Client: What kind of surface does this nanobody cover on its target, a bacterial acyl carrier protein?

Consultant: A mostly helical one, with some adjoining loop. It is rich in aspartate and glutamate, with hydrophobic leucine, valine and methionine side chains among them.

Client: The target sequence is MDVLETVKEIIAEELMLDEDEVTAEATFDDLGADSLDIVEIVMAFEDEFDVEIPDEDAEEIQTVQDAVDYINDLL

The starting nanobody is QVQLQESGGGLVQAGGSLRLSCKASGITFIFRRRTWYRQAPGKERELVALIRRSQQAYTVDSVKGRFTISRDNVQNTVYLEMNNLKPEDTAVYYCNARRRRGTLDYWGQGTQVTVSS

Here is the predicted structure of the unmutated complex.
């Protein structure tokens, strides 16, 4: 499973972006996500990877790479 | 014309339960997202719970385990089951709906929930 590629696909779908626009260094702010967008993106991660991401951990995920790193630590 | 109407609020003793409903009328589509917010006197409105078209649900940590959001896409209604209510849950509860990303939100008028000690 390529976690980075899957994370990028999810973010692109949720924000209606091309995957090329979703770089590992981008913040969710850079990608135009508001706070509810971020909640929905995290919900999509939980469903796809079959994990739970507590709100306090989700608040520390700011970049695409942050999300990848977090998920890799759980798998 | 799209309208959201909350119901089910009221006065309840601490430890009690209430079930809020919010029916959407005037639509021919299913909202992407249904949301409950609440606003206590003198405080900013805060998110309580969110549910996607797929039925995937989220509740904020302060109410997790006590509140459950659900939706009936056929009836265009979203529910908030509130159990083990506490005085700090006292607020006006608003439902919100969004058709798609990038569109305006629709808001209900709110329903008062008062939890006495």
């Amino acid at each position: 499973m390529d976690v980075l590629e899957t994370v990028k696909e999810i973010i692109a779908e949720e924000l209606m972006l091309d995957e090329d626009e979703v770089t590992a260094e981008a913040t969710f702010d850079d990608l135009g996500a508001d706070s509810l967008d971020i909640v929905e993106i995290v919900m999509a991660f939980e469903d796809e990877f079959d994990v739970e991401i507590p709100d306090e951990d989700a608040e520390e995920i700011q970049t695409v790479q942050d999300a990848v790193d977090y998920i890799n630590d759980l798998l | 014309q799209v309208q959201l109407q909350e119901s089910g609020g009221g006065l309840v003793q601490a430890g009690g339960s209430l079930r809020l409903s919010c029916k959407a009328s005037g639509i021919t589509f299913i909202f992407r997202r249904r949301t409950w917010y609440r606003q206590a006197p003198g405080k900013e409105r805060e998110l309580v719970a969110l549910i996607r078209r797929s039925q995937q649900a989220y509740t904020v940590d302060s109410v997790k385990g006590r509140f459950t959001i659900s939706r009936d896409n056929v009836q265009n209604t979203v529910y908030l089951e509130m159990n083990n209510l506490k005085p700090e849950d006292t607020a006006v509860y608003y439902c919100n709906a969004r058709r798609r990303r990038g569109t305006l939100d629709y808001w209900g008028q709110g329903t008062q929930v008062t939890v006495s000690s």

How should I read your answers?

Consultant: Every structure and every effect on binding comes from computation, not from experiment. Residues are numbered sequentially along each chain, not by an antibody scheme. Changes are always in the binder, and each mutant is built on and compared with the best so far, the working design.

Client: What does Q56->S do in CDR2?

Consultant: Q56 lies against target M43 and hydrogen-bonds to its backbone. The mutant comes out behind in the prediction and is dropped. It has no reliable placement on the target; serine may be too short to reach M43 as glutamine does.

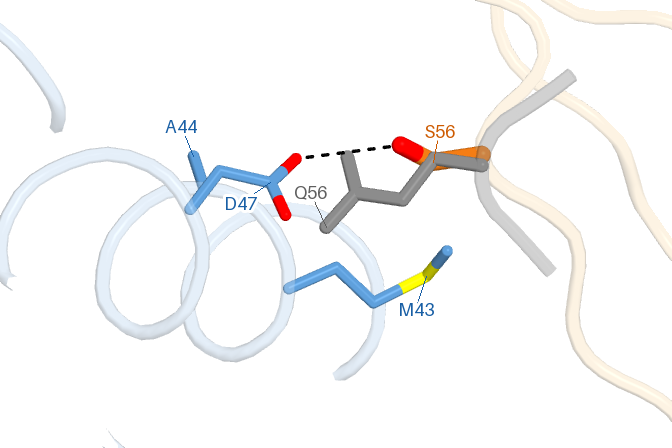
Q56->S near target M43, A44 and D47, with the old side chain gray, the new one orange and target residues blue. Here and below, any dashes link polar atoms that lie close in one sampled model; only those that persist from model to model count as bonds in the text.

Client: And R101->E, in CDR3?

Consultant: R101 touches target L15, hydrogen-bonds to the G32 backbone and forms a salt bridge with D37. Reversing its charge is predicted to improve binding, so this becomes the working design. The binder shifts position, and E101 makes no lasting contact. The new placement may be what helps, since the residue's own contacts don't explain the gain.

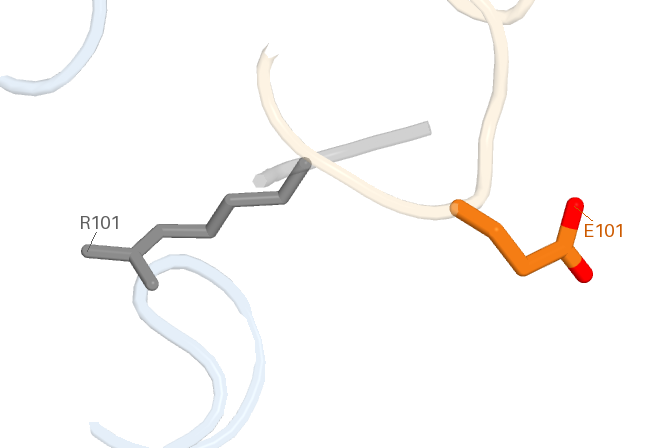
R101->E, with the old binder laid onto the new pose.

Client: What about L50->V, R52->Q and Y58->W together?

Consultant: All sit in CDR2 and touch target M43. L50 also meets V39, R52 forms salt bridges with E14 and E40, and Y58 rests on V39 and D55, hydrogen-bonding to the latter. The combination falls far behind in the prediction. No dependable complex emerges, and this mutant cannot say which change is responsible.

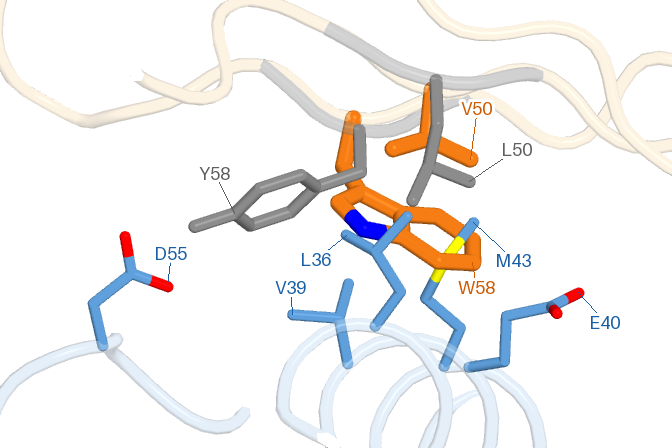
Y58->W and L50->V overlaid beside target L36, V39, E40, M43 and D55.

Client: Suppose we take R52->Q alone.

Consultant: That replaces the arginine linking target E14 and E40 and leaning on M43. It is predicted to impair binding severely, leaving the binder's position uncertain. Neutral glutamine cannot form salt bridges, so the charge probably matters. This change could account for the previous result by itself.

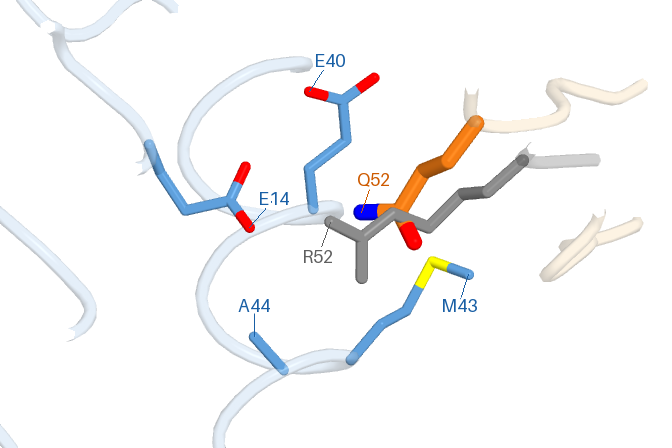
R52->Q beside target E14, E40, M43 and A44.

Client: And R52->Q paired with R100->K?

Consultant: R52 has those same partners, while R100, in CDR3, has no consistent contact. Again the mutant comes out far behind in the prediction, without a settled position. Lysine at 100 apparently cannot make up for removing R52.

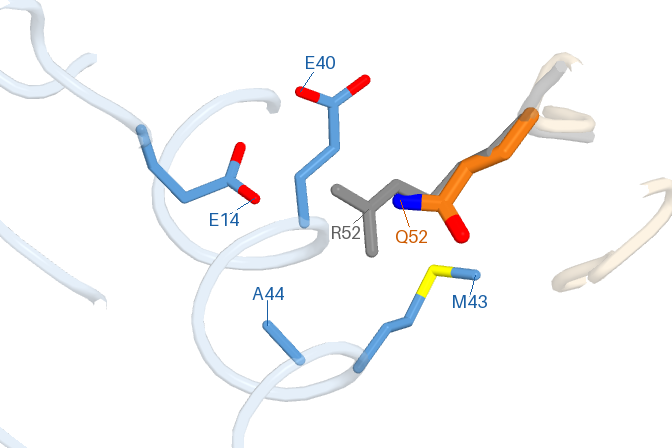
R52->Q near target E14, E40, M43 and A44.

Client: How do R32->K and R33->K fare in CDR1?

Consultant: In the working design both arginines form salt bridges with target E40, and R33 also lies against L36 and E40. Predicted binding is greatly impaired, and the model cannot place the binder with confidence. The charges are retained, so shape or hydrogen-bonding geometry may matter at one position or both.

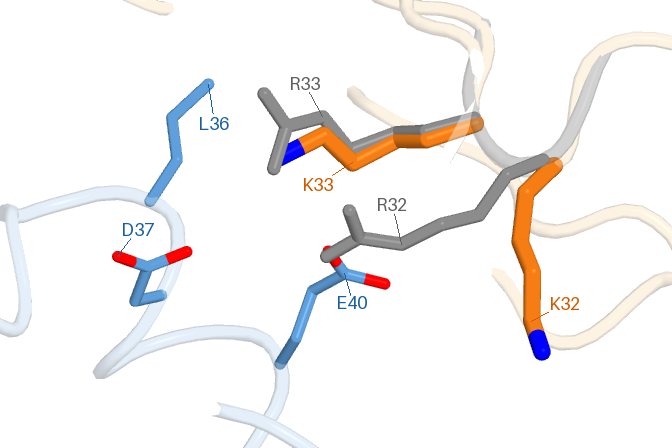
R33->K and R32->K overlaid beside target L36, D37 and E40.

Client: What happens with T35->F, L50->F and R52->P?

Consultant: T35, in CDR1, grazes target L36. L50 rests on V39 and M43, and R52 holds E14, E40 and M43. This mutant lands far behind in the prediction, with no clear docking arrangement. Losing the arginine could suffice, though proline may also distort the backbone and the phenylalanines may crowd the interface.

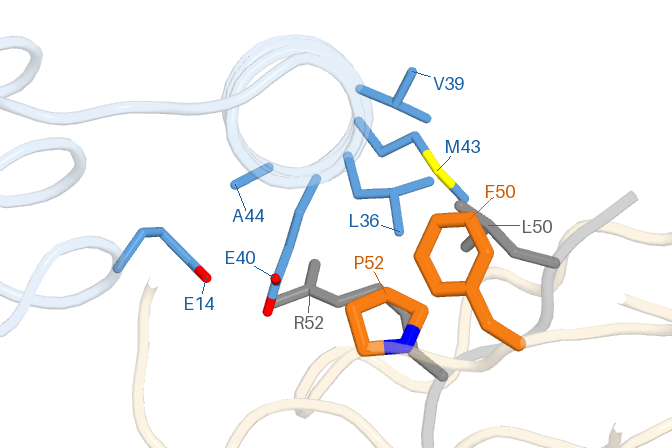
R52->P and L50->F among target E14, L36, V39, E40, M43 and A44.

Client: What about G102->E with T103->R?

Consultant: Neither CDR3 residue keeps in contact with the target. The pair comes out ahead in the prediction and joins the working design. E102 still has no regular partner, and R103 only brushes target L15. Elsewhere, binder R100 gains a hydrogen bond to the E14 backbone, while binder R32 loses its salt bridge with E40. The benefit may come from a repositioned loop, and neither change can be credited alone.

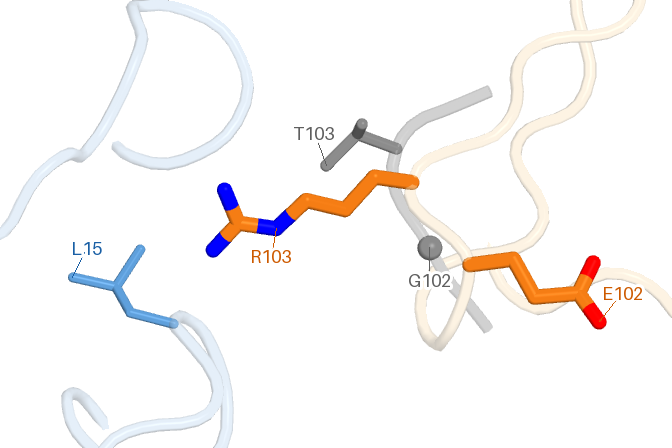
T103->R and G102->E near target L15.

Client: How does Q56->R compare?

Consultant: Q56 still touches target M43 and hydrogen-bonds to its backbone. Arginine is predicted to impair binding, so glutamine stays. Yet R56 keeps both interactions and adds salt bridges with E46 and D47, while binder L50 trades contact with E40 for V39. These contacts don't explain the loss; extra charge pairs do not guarantee a better prediction.

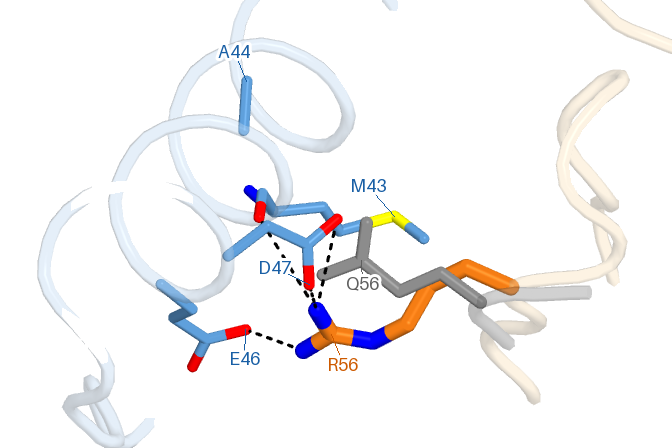
Q56->R beside target M43, A44, E46 and D47.

Client: What does R33->K do by itself?

Consultant: R33 lies against target L36 and E40, forming a salt bridge with the latter. The prediction puts lysine far behind, with no trustworthy placement. In this design, positive charge alone seems unable to replace arginine's broad guanidinium group.

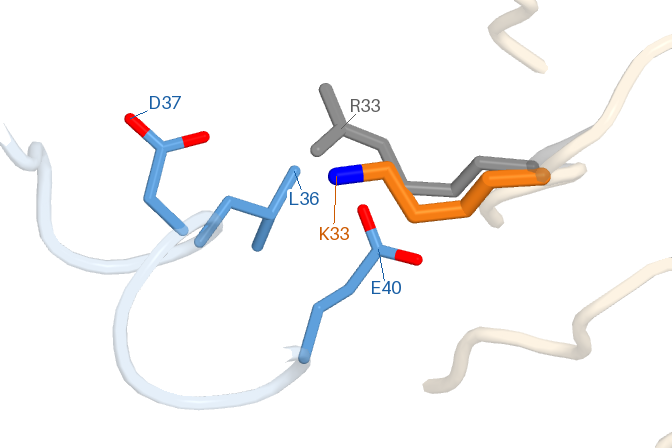
R33->K overlaid beside target L36, D37 and E40.

Client: And R33->I?

Consultant: The contacts at stake are the same, with target L36 and E40. Isoleucine is also predicted to impair binding sharply, and the complex is poorly defined. A branched hydrophobic side chain might suit L36, but it may fit badly beside the charged E40, at least with the present neighbors.

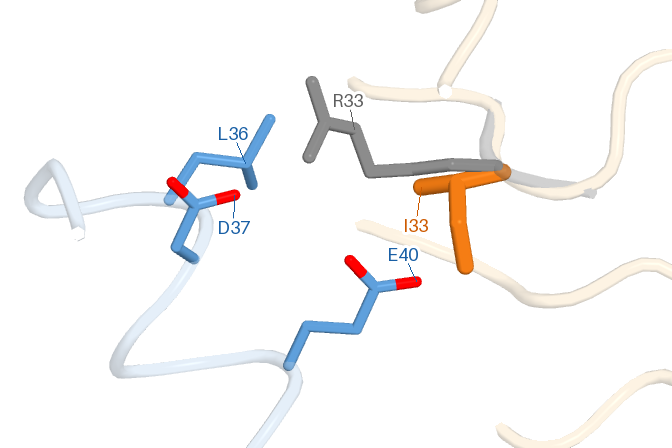
R33->I near target L36, D37 and E40.

Client: What about R100->K alone?

Consultant: R100 now touches target E14, hydrogen-bonds to its backbone and forms a salt bridge with E40. Lysine is predicted to improve binding and is carried forward. K100 keeps the backbone bond and pairs with both E14 and E40, so its compact charged tip may fit better between them. Its earlier test included R52->Q and came before this position engaged the target.

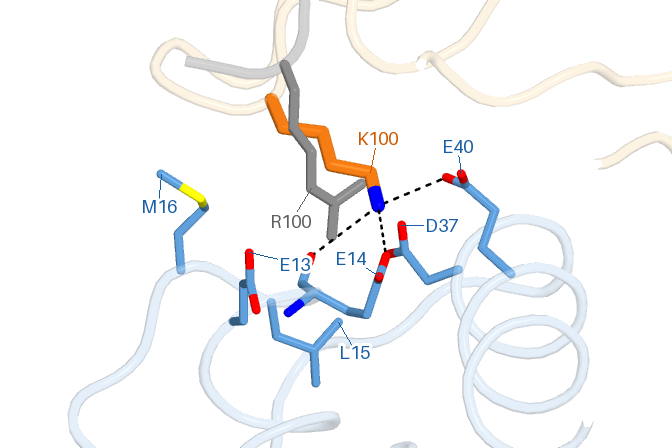
R100->K among target E13, E14, L15, M16, D37 and E40.

Client: How about L50->V with Q56->S?

Consultant: L50 now rests on target L36, E40 and M43, and Q56 retains its hold on M43 and its backbone. The mutant trails far behind in the prediction and finds no convincing position. Serine was unfavorable alone, making it a plausible contributor, but valine's share is unknown.

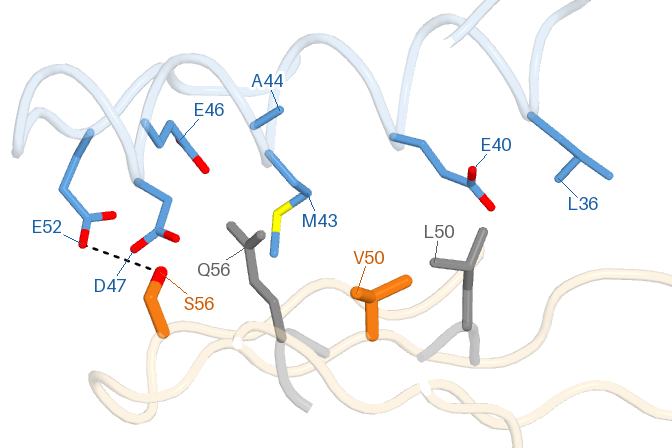
L50->V and Q56->S near target L36, E40, M43, A44, E46, D47 and E52.

Client: And R33->G, L50->V and Y58->W together?

Consultant: R33 touches target L36 and forms salt bridges with D37 and E40. L50 meets L36, E40 and M43, while Y58 covers V39 and M43 and hydrogen-bonds to D55. This mutant comes out ahead in the prediction and becomes the working design.

G33 only skims E40, but V50 adds V39 to leucine's contacts, and W58 keeps tyrosine's while also lying against D55. Elsewhere in the binder, L47 gains contact with V39, D61 meets D55 and R98 pairs with D34, though R52 packs less against E40. Smaller residues at 33 and 50 may let the surfaces settle together differently. No change is isolated, but R33 is evidently dispensable in this combination.

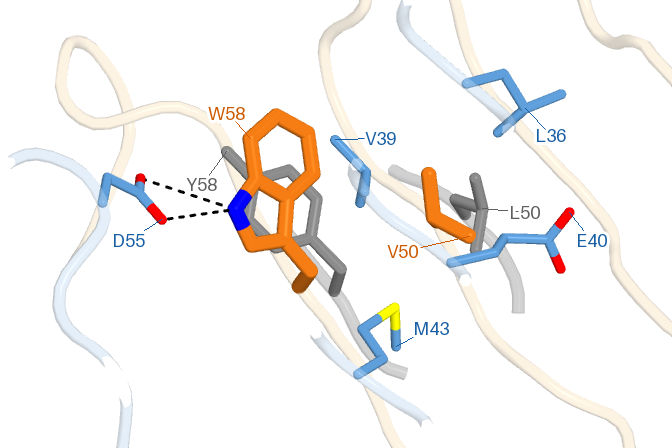
L50->V and Y58->W beside target L36, V39, E40, M43 and D55.

Client: What do R52->Y and K100->R do?

Consultant: Both existing residues form salt bridges with target E14 and E40. R52 also touches M43, while K100 touches M16 and hydrogen-bonds to the E14 backbone. A large impairment of binding is predicted, with the placement unresolved. Tyrosine's lack of charge is a likely cause, although the mutant also undoes a favorable change at 100.

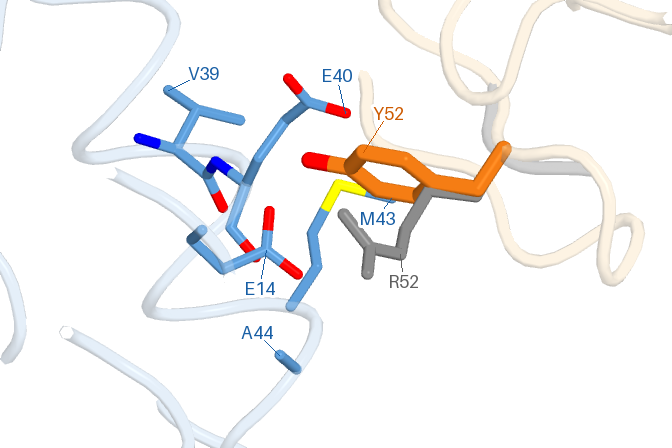
R52->Y overlaid beside target E14, V39, E40, M43 and A44.

Client: What about W58->R, R98->K and E101->V?

Consultant: W58 covers target V39, M43 and D55, hydrogen-bonding to D55. In CDR3, R98 touches L36 and pairs with D34 and D37, while E101 just grazes M16. The mutant ends up far behind in the prediction and has no reliable orientation. Disturbing two well-connected residues at once may be too much, but the effects can't be separated.

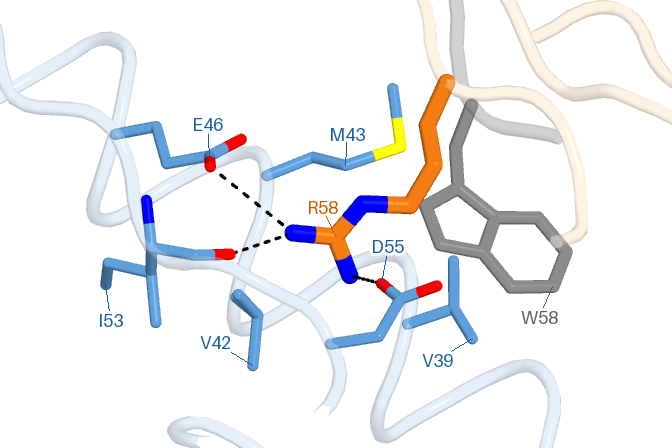
W58->R near target V39, V42, M43, E46, I53 and D55.

Client: And Q56->K with W58->R?

Consultant: Q56 holds target M43 and its backbone, and W58 spans V39, M43 and D55. Together these changes are predicted to impair binding heavily. K56 forms salt bridges with E46 and D47, and R58 pairs with E46 and D55 and hydrogen-bonds to the I53 backbone. Binder D61 also gains a backbone hydrogen bond with D55. However, the bond to the M43 backbone disappears, and both position 58 and binder L47 lose V39. Exposed charge pairs may be poor compensation for that hydrophobic packing.

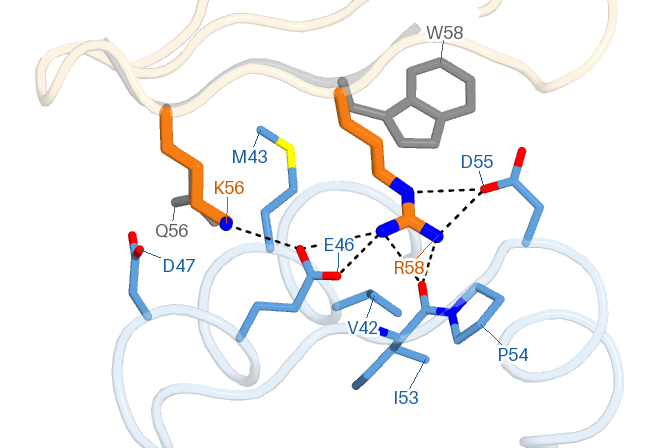
W58->R and Q56->K among target V42, M43, E46, D47, I53, P54 and D55.

Client: How do Q56->T and K100->R fare?

Consultant: Q56 hydrogen-bonds to the backbone of target M43, and K100 engages E14, M16 and E40. The pair comes out behind in the prediction and is not kept. T56 touches M43 without the hydrogen bond. R100 keeps the backbone bond and M16 contact, but pairs with D37 and E40 instead of E14 and E40. Binder R32 picks up E14, and binder D61 loses contact with D55. Either change could contribute.

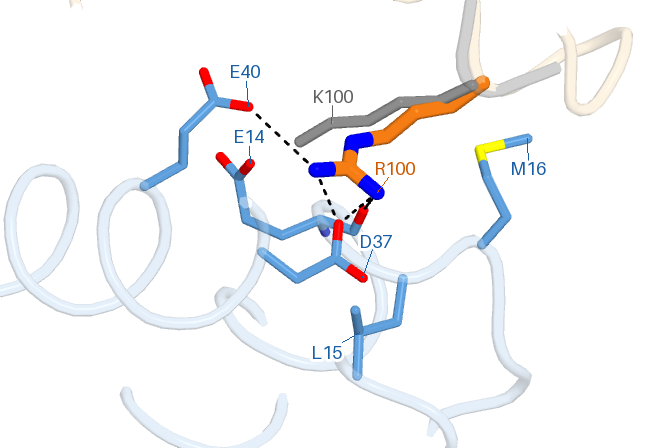
K100->R beside target E14, L15, M16, D37 and E40.

Client: Which design is best overall?

Consultant: The one carrying R33->G, L50->V, Y58->W, R100->K, R101->E, G102->E and T103->R. It comes out far ahead of the start in the prediction, with a confidently modelled interface.

Its sequence is QVQLQESGGGLVQAGGSLRLSCKASGITFIFRGRTWYRQAPGKERELVAVIRRSQQAWTVDSVKGRFTISRDNVQNTVYLEMNNLKPEDTAVYYCNARRKEERLDYWGQGTQVTVSS

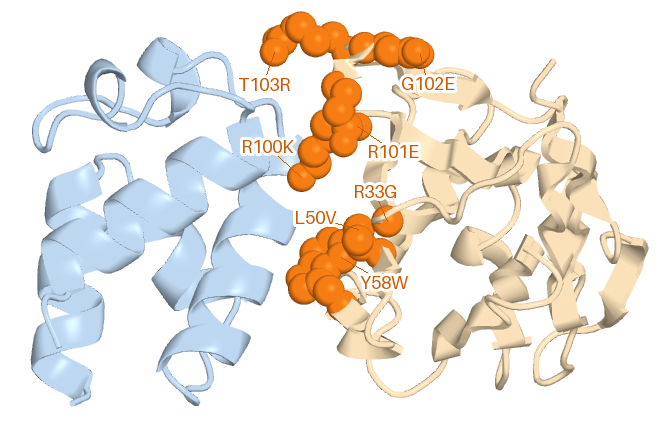
The final complex, with the target pale blue, the binder pale orange and side chains that differ from the start as orange spheres.

Client: So what does this target want from a binder?

Consultant: The predictions favor hydrophobic cover for target L36, V39 and M43, supplied by binder L47, V50 and W58, with the tryptophan also hydrogen-bonding to D55. Around that patch they favor well-placed positive charges: R52 and K100 for target E14 and E40, and R98 for D34 and D37. Binder R32 also pairs with target E13. At 56, glutamine, which reaches the M43 backbone, is preferred to every alternative tried.

They disfavor replacing R52, shortening Q56, or putting lysine or isoleucine at 33; glycine there is supported only alongside V50 and W58. They also disfavor adding positive charge merely because the target is acidic: basic residues at 56 and 58 fall behind even when they form salt bridges, while glutamate outperforms arginine at 101.